# Shaping a minibinder against L-lysine 2,3-aminomutase

Target, L-lysine 2,3-aminomutase from Chromatiales (possibly one domain): MAAIIPDNPSTSQHRADRADEAFAELTTPLVESQIETEDPGDPIARQFRVDPRESLAVPGFDADPVGDLEANAVPGVLHKYRGRALLVLTGACAVHCRYCFRRHFPYGDQRLDEPALDRALDYLAEDSAMREVILSGGDPLVLSTRRLATVLDRLAALPQLHRLRIHSRLPTVSPERIDAALCRMLARFPGQVVLVAHVNHPRELGTESAAAFRRLREAGVTLLNQAVLLDGVNNEVDVLAELSESLFAQGVLPYYLHQLDPVAGAAHFAVDAERGRALVEGLRVRLPGYLVPRFVVEQAGEPSKTPL

Starting binder, 63 residues: SPEKFLKSKEFAEFLKEAKEKSKTISEHTLMREMFDYLEEKIGDEGLFKINPKARMIVSFLFS

Predicted starting complex, target first:
């Protein structure tokens, strides 16, 4: 068994190579254009570049920090809370965020061939209290519009559903995905459609995301943001305030600021809850209430997200 | 034009039937039927252009 070798350039490279093998680096041309390569602490690069610290085991950080495996009602469905469930359609993403709480999730065990997808949709249909289905995963918008339309048609047939929610990073990392066909498909969903965009730093927002969010707004989609509090990225009140302002300039409301889920490999991003509360309090002094996100954490076994 | 269709006699007849249905089916189900009907009559792009108005019409039938 290889021991942990003392820190030096060769050891750090080996740790980075192992981290890349475990969870490959993946970005888009737009994300690459946002990175300031001369800045070794660049907050965009820090989210997507492999870091040797990912290979270090840290007490309290594990593979399933939010209890996804226990919440797995049937393959493809995570049902943690009354009245809403996640439908995991794919493990694929357009980018690999180094702090992703599902980076170790066994997507292979959740493969949704046609029969498995039918069973997942039947599970949702049979719950008369189901009010909201959340498309999540990976990133559900990496699927083709044709594939998504099949799923949405089945969900549209469920009269008990009030809302369709979509968790995605594509509006900012690959905004061309938000095309006319996608928007027409979303607009015709009979319930309300909410897209929760994952954005951590104001530099992730620009002309391309503004156009993508505009197309979504024109389709009647409600736009919210969720961010993760990440050391070296947004652990500063000025950054979080600018993020809120930049989001709203693009028609997106700040919703959640998540305390980092303690997933294995992400410890170097951690910010303690007391610091997070201080940051949000600082935002309340500077911003109107509707531009201040709720600071929250997911605790396995709890009936809802835990306010901090 | 999509807006002109919403003022047509044909659409008015659909609305009479929709009002009766609103007494027995959910707003979700009637919304789906409205969208299916409109897509058939004015196409996918036409429906998209008037989608907010179509939603308001269905919601009004339940108010």
């Amino acid at each position: 068994m290889a021991a942990i070798i003392p820190d030096n350039p060769s050891t750090s490279q080996h740790r980075a190579d192992r981290a890349d093998e475990a969870f490959a680096e993946l970005t888009t041309p737009l994300v690459e254009s946002q990175i300031e390569t001369e800045d070794p602490g660049d907050p965009i690069a820090r989210q997507f570049r492999v870091d040797p610290r990912e290979s270090l085991a840290v007490p309290g950080f594990d593979a399933d920090p939010v209890g996804d495996l226990e919440a797995n009602a049937v393959p493809g469905v995570l049902h943690k809370y009354r009245g809403r469930a996640l439908l995991v359609l794919t493990g694929a993403c357009a980018v690999h965020c180094r702090y992703c709480f599902r980076r170790h999730f066994p997507y292979g065990d959740q493969r949704l061939d046609e029969p498995a997808l039918d069973r997942a949709l039947d599970y949702l249909a049979e719950d008369s209290a189901m009010r909201e289905v959340i498309l999540s995963g990976g990133d559900p918008l990496v699927l083709s519009t044709r594939r998504l339309a099949t799923v949405l048609d089945r969900l549209a047939a469920l009269p008990q559903l009030h809302r369709l929610r979509i968790h995605s990073r594509l509006p900012t990392v690959s905004p061309e995905r938000i095309d006319a066909a996608l928007c027409r498909m979303l607009a015709r969903f009979p319930g309300q459609v909410v897209l929760v965009a994952h954005v951590n730093h104001p530099r992730e927002l620009g002309t391309e995301s503004a156009a993508a969010f505009r197309r979504l707004r024109e389709a009647g989609v409600t736009l919210l943001n969720q961010a993760v509090l990440l050391d070296g990225v947004n652990n500063e009140v000025d950054v979080l305030a600018e993020l809120s302002e930049s989001l709203f300039a693009q028609g997106v409301l700040p919703y959640y600021l998540h305390q980092l889920d303690p997933v294995a490999g992400a410890a170097h991003f951690a910010v303690d809850a007391e610091r997070g509360r201080a940051l949000v309090e600082g935002l309340r002094v500077r911003l109107p209430g509707y531009l201040v996100p709720r600071f929250v954490v997911e605790q396995a076994g709890e009936p809802s997200k835990t306010p901090l | 034009s999509p807006e002109k269709f919403l003022k047509s006699k044909e659409f008015a007849e659909f609305l009479k039937e929709a009002k009766e249905k609103s007494k027995t089916i959910s707003e979700h189900t009637l919304m789906r039927e409205m969208f299916d009907y409109l897509e058939e009559k004015i196409g996918d792009e036409g429906l998209f252009k008037i989608n907010p108005k179509a939603r308001m019409i269905v919601s009004f039938l339940f108010s």

The site includes a helix end and loop at target residues 155–161, a second such stretch at 183–191 bearing the positively charged R184 and R188, and nearby E218 and A219. Binder helices 3 and 4 face it. Throughout, positions up to 63 are the binder's, and higher numbers are the target's. All structures and outcomes here are computed predictions, untested by experiment.

## Round 1

Q: Is N to H at position 51 likely to make the binder stickier toward the target?

A: Yes, it is predicted to be stickier, and becomes the working design. On helix 4, N51 hydrogen-bonds to the A187 backbone. H51 still rests against A187, but bonds to the E218 backbone instead and also touches A219. Its ring may bridge the two target helices better.

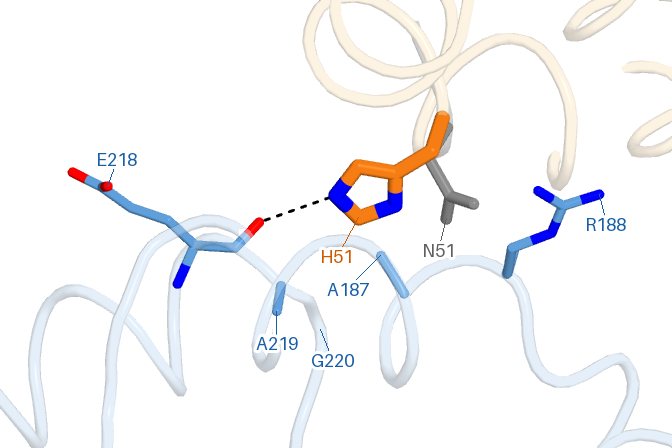
N to H at position 51, old side chain gray and new orange, with target A187, E218 and A219 in blue. In every panel, a dashed line is a polar contact in that particular model; the text follows the consensus of the predictions, so the two can differ.

## Round 2

Q: With H to R at position 28, M to R at 31 and P to K at 52, is weaker binding expected?

A: No, better binding is predicted, and all three substitutions carry forward. On helix 3, R28 keeps histidine's hydrogen bonds to the backbone of A156, L158 and L161, and adds L155. R31 retains methionine's contact with P190 and bonds to its backbone, which R55 stops doing. K52 newly meets E218. Arginine suits exposed backbone carbonyls, though no substitution can be credited alone.

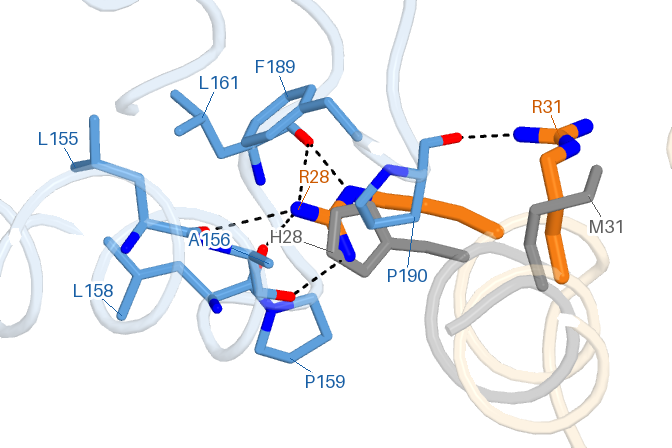
H to R at position 28 and M to R at 31, with target L155, A156, L158, L161 and P190.

## Round 3

Q: How does F to V at position 35 compare with the working design in predicted affinity?

A: It is predicted to fall far short. F35, on helix 3, lies against R188, whereas the variant has no reliable placement on the target. Valine is probably too short to replace the ring, and it favors helices less.

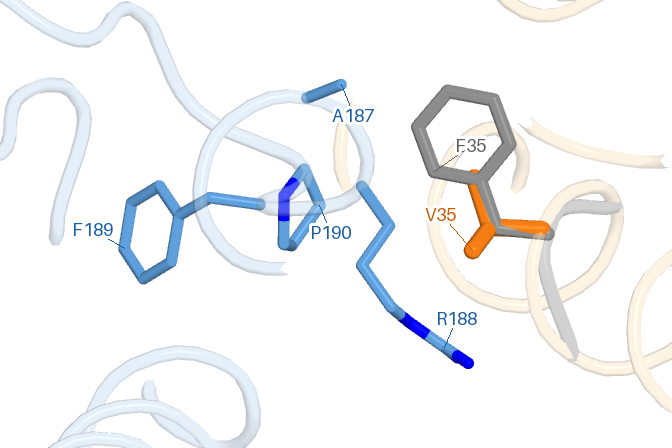
F to V at position 35, overlaid on the earlier pose near target R188.

## Round 4

Q: Are F to S at position 48, H to K at 51 and K to G at 52 likely to make the binder stickier?

A: No, it is expected to be far less sticky, with no dependable bound arrangement. F48 normally nestles among C183, R184, A187 and A219, while H51 and K52 reach E218. Losing both rings may strip away packing, and glycine may loosen helix 4.

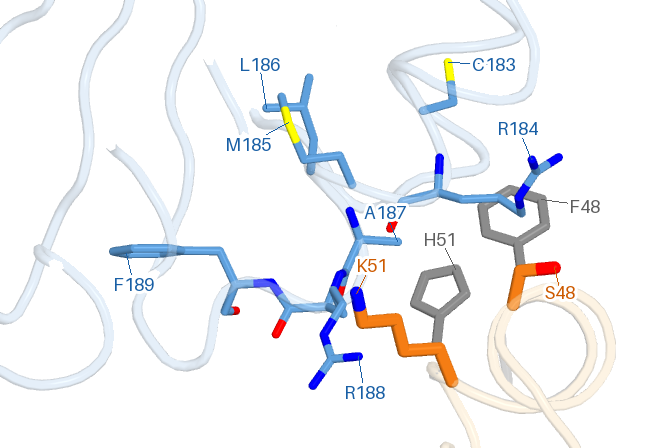
F to S at position 48 and H to K at 51, overlaid on the earlier pose near target C183, R184 and A187.

## Round 5

Q: With R to S at position 28, R to A at 32 and F to R at 35, is weaker binding expected?

A: Yes, much weaker binding is predicted, and the new contacts are uncertain. Serine probably cannot span R28's backbone bonds, nor alanine replace R32's packing against A156, A157 and P190. R35 might also repel R188.

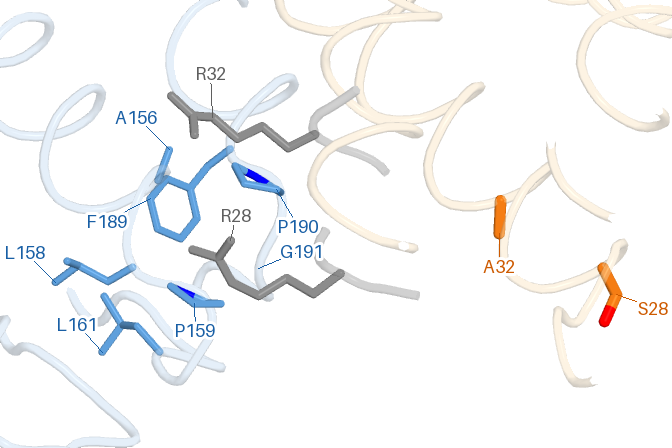
R to S at position 28 and R to A at 32, overlaid on the earlier pose near target A156 and P190.

## Round 6

Q: How does predicted affinity compare after R to P at position 32, D to H at 44 and E to Q at 45?

A: Predicted affinity falls far below the working design's, and no convincing complex emerges. D44 and E45 both touch R184, with D44 forming a salt bridge. Removing their charges plausibly weakens that attraction, while proline may distort helix 3.

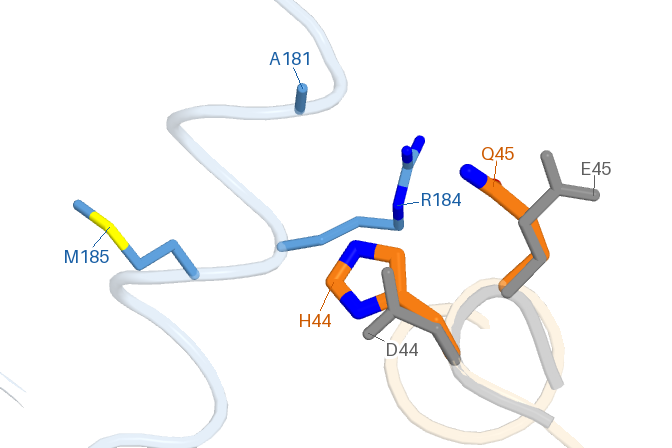
D to H at position 44 and E to Q at 45, overlaid on the earlier pose near target R184.

## Round 7

Q: Are R to I at position 32, I to L at 42 and A to I at 54 likely to make the binder stickier?

A: No, it is predicted to be much less sticky, and its placement is unresolved. Of the original residues, only R32 steadily touches the target. Isoleucine may fit poorly there, or the other substitutions may disturb the binder's fold.

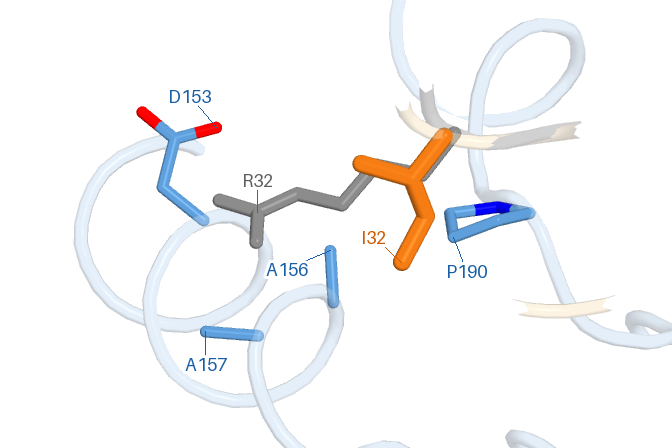
R to I at position 32, overlaid on the earlier pose near target A156, A157 and P190.

## Round 8

Q: With R to Y at position 28, E to F at 39 and D to S at 44, is weaker binding expected?

A: Yes, far weaker binding is predicted, without a trustworthy pose. In the working design, E39 pairs with R188 and D44 with R184. Neither replacement can form a salt bridge, and tyrosine probably cannot reproduce R28's backbone bonds.

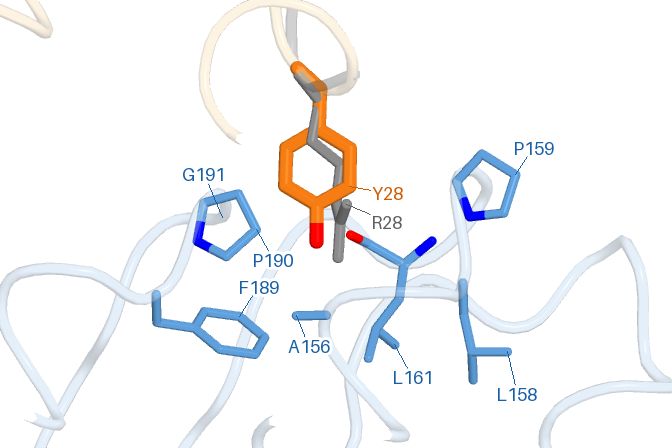
R to Y at position 28, overlaid on the earlier pose near target A156, L158 and L161.

## Round 9

Q: How does predicted affinity compare after R to M at position 28, R to A at 32 and F to H at 48?

A: The variant is computed to trail the working design badly, with no clear docking position. Methionine lacks R28's hydrogen-bonding side chain, alanine lacks R32's reach, and histidine is more polar than F48. Any of these could contribute.

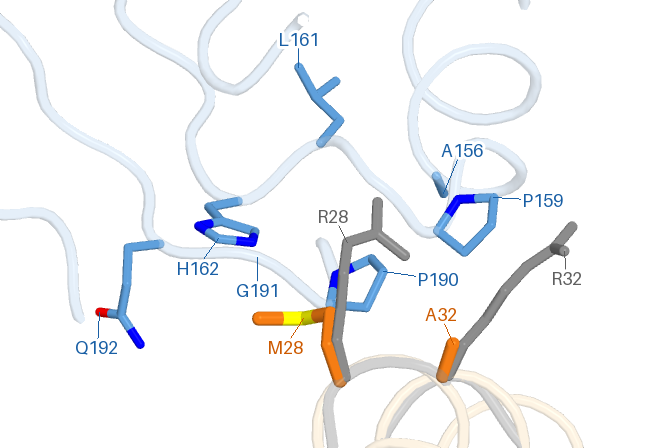
R to M at position 28 and R to A at 32, overlaid on the earlier pose near target A156 and P190.

## Round 10

Q: Are R to Y at position 28, F to Y at 35 and E to Q at 39 likely to make the binder stickier?

A: No, it is modelled as far less sticky. Y28 gains packing against F189 and G191, but keeps only the L155 backbone bond. Y35 still lies against R188, while Q39 trades a salt bridge to it for a hydrogen bond. Elsewhere, D44 releases R184 and R55 loses its bond to A187. Extra packing apparently cannot offset these polar losses.

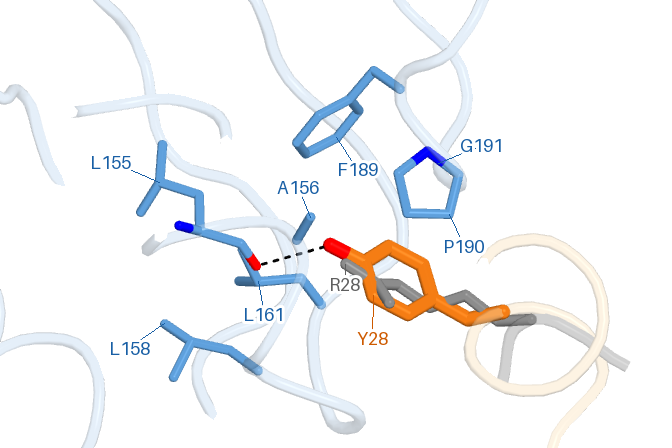
R to Y at position 28, with target L155, F189 and G191.

## Round 11

Q: With F to W at position 35, E to Y at 39 and E to D at 45, is weaker binding expected?

A: Yes, much weaker binding is expected, and the variant cannot be placed reliably. Larger rings may crowd R188, where F35 packs and E39 supplies an opposite charge. The shorter D45 might also miss R184.

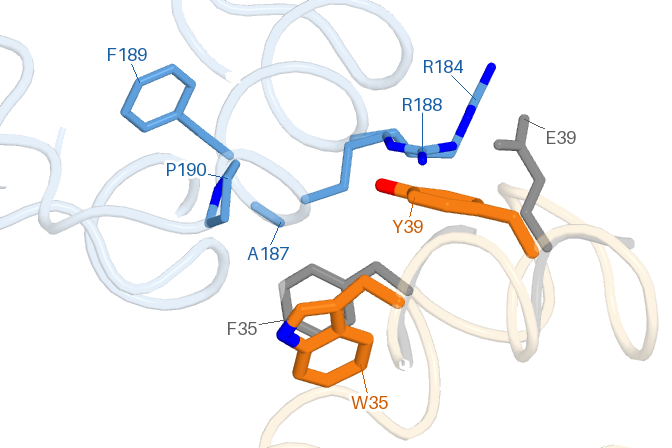
F to W at position 35 and E to Y at 39, overlaid on the earlier pose near target R188.

## Round 12

Q: How does F to N at position 48 compare with the working design in predicted affinity?

A: It is predicted to fall far short, leaving no credible complex. This lone substitution suggests that the patch formed by C183, R184, A187 and A219 needs more covering than a small, polar side chain provides.

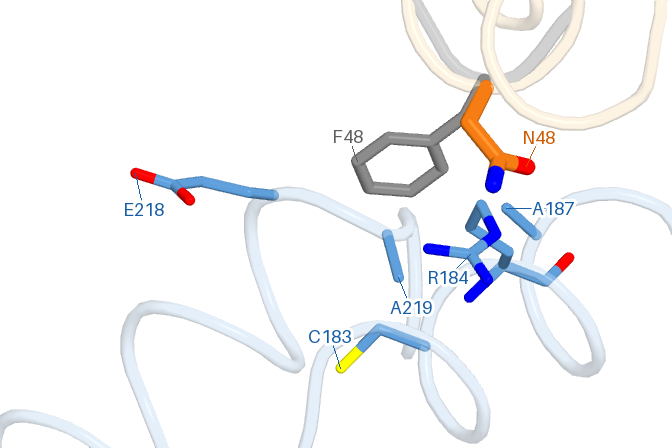
F to N at position 48, overlaid on the earlier pose near target C183, R184, A187 and A219.

## Round 13

Q: Are D to L at position 36, F to Y at 48 and F to S at 60 likely to make the binder stickier?

A: Yes, it is predicted to be stickier, and all three join the working design. Y48 preserves phenylalanine's contacts. Neither L36 nor position 60 steadily touches the target. R188 loses its salt bridges with D36 and E39 but gains D44, and R32 adds a bond to the A156 backbone. These exchanges do not clearly explain the gain.

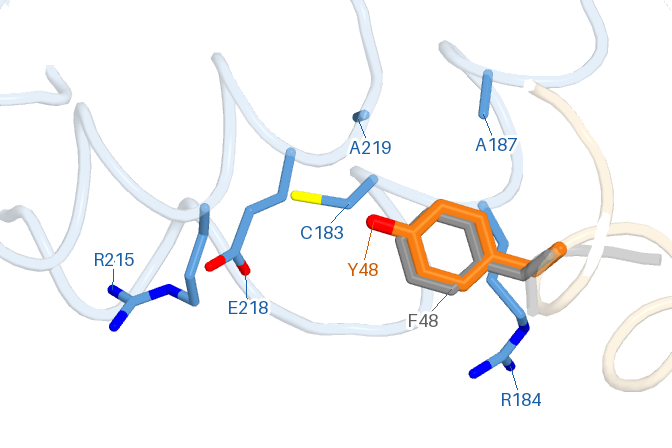
F to Y at position 48, with target C183, R184, A187 and A219.

## Round 14

Q: With R to L at position 32, is weaker binding expected?

A: Yes, weaker binding is predicted, so R32 stays. Leucine still touches A156 and P190, but loses A157 and the A156 backbone bond. R28 also stops packing against A156. Arginine's length and polar tip both seem useful here.

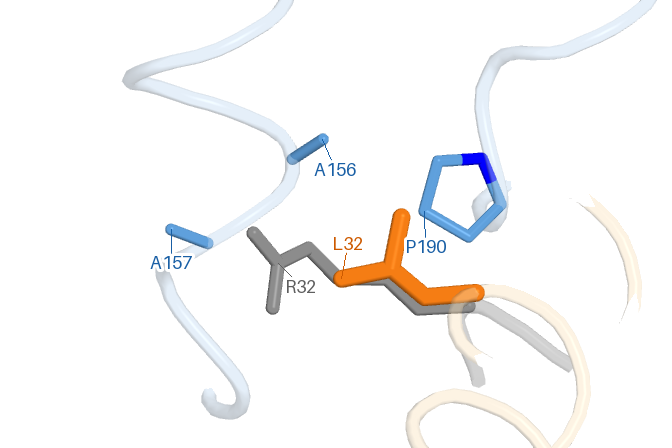
R to L at position 32, with target A156, A157 and P190.

## What this target wants

The best design combines rounds 1, 2 and 13, and is predicted to bind far better than the start, with a confidently modelled interface.

Final binder: SPEKFLKSKEFAEFLKEAKEKSKTISERTLRREMFLYLEEKIGDEGLYKIHKKARMIVSSLFS

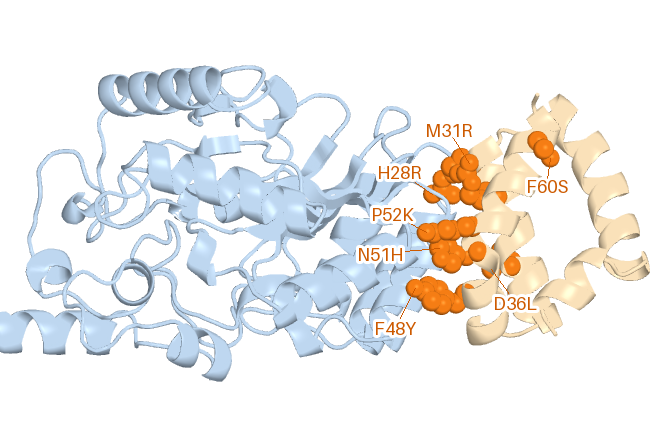
The final complex, target pale blue and binder pale orange, with side chains that differ from the start as orange spheres.

On helix 3, the predictions favor long hydrogen-bond donors: R28 and R32 for the target backbone around A156, and R31 for P190. They also favor the ring of F35 against R188.

On helix 4, they favor an acidic D44 pairing with R184 and R188, with E45 alongside, and a large aromatic, F or Y, at position 48. H51 and R55 supply further backbone bonds, to E218 and to A187 and F189 respectively. Salt bridges from positions 36 and 39 appear dispensable in the final setting.

The clearest things to avoid, each tried alone, are valine at 35, asparagine at 48 and leucine at 32. The predictions also disfavor replacing R28 or D44, though that evidence comes only from combined substitutions.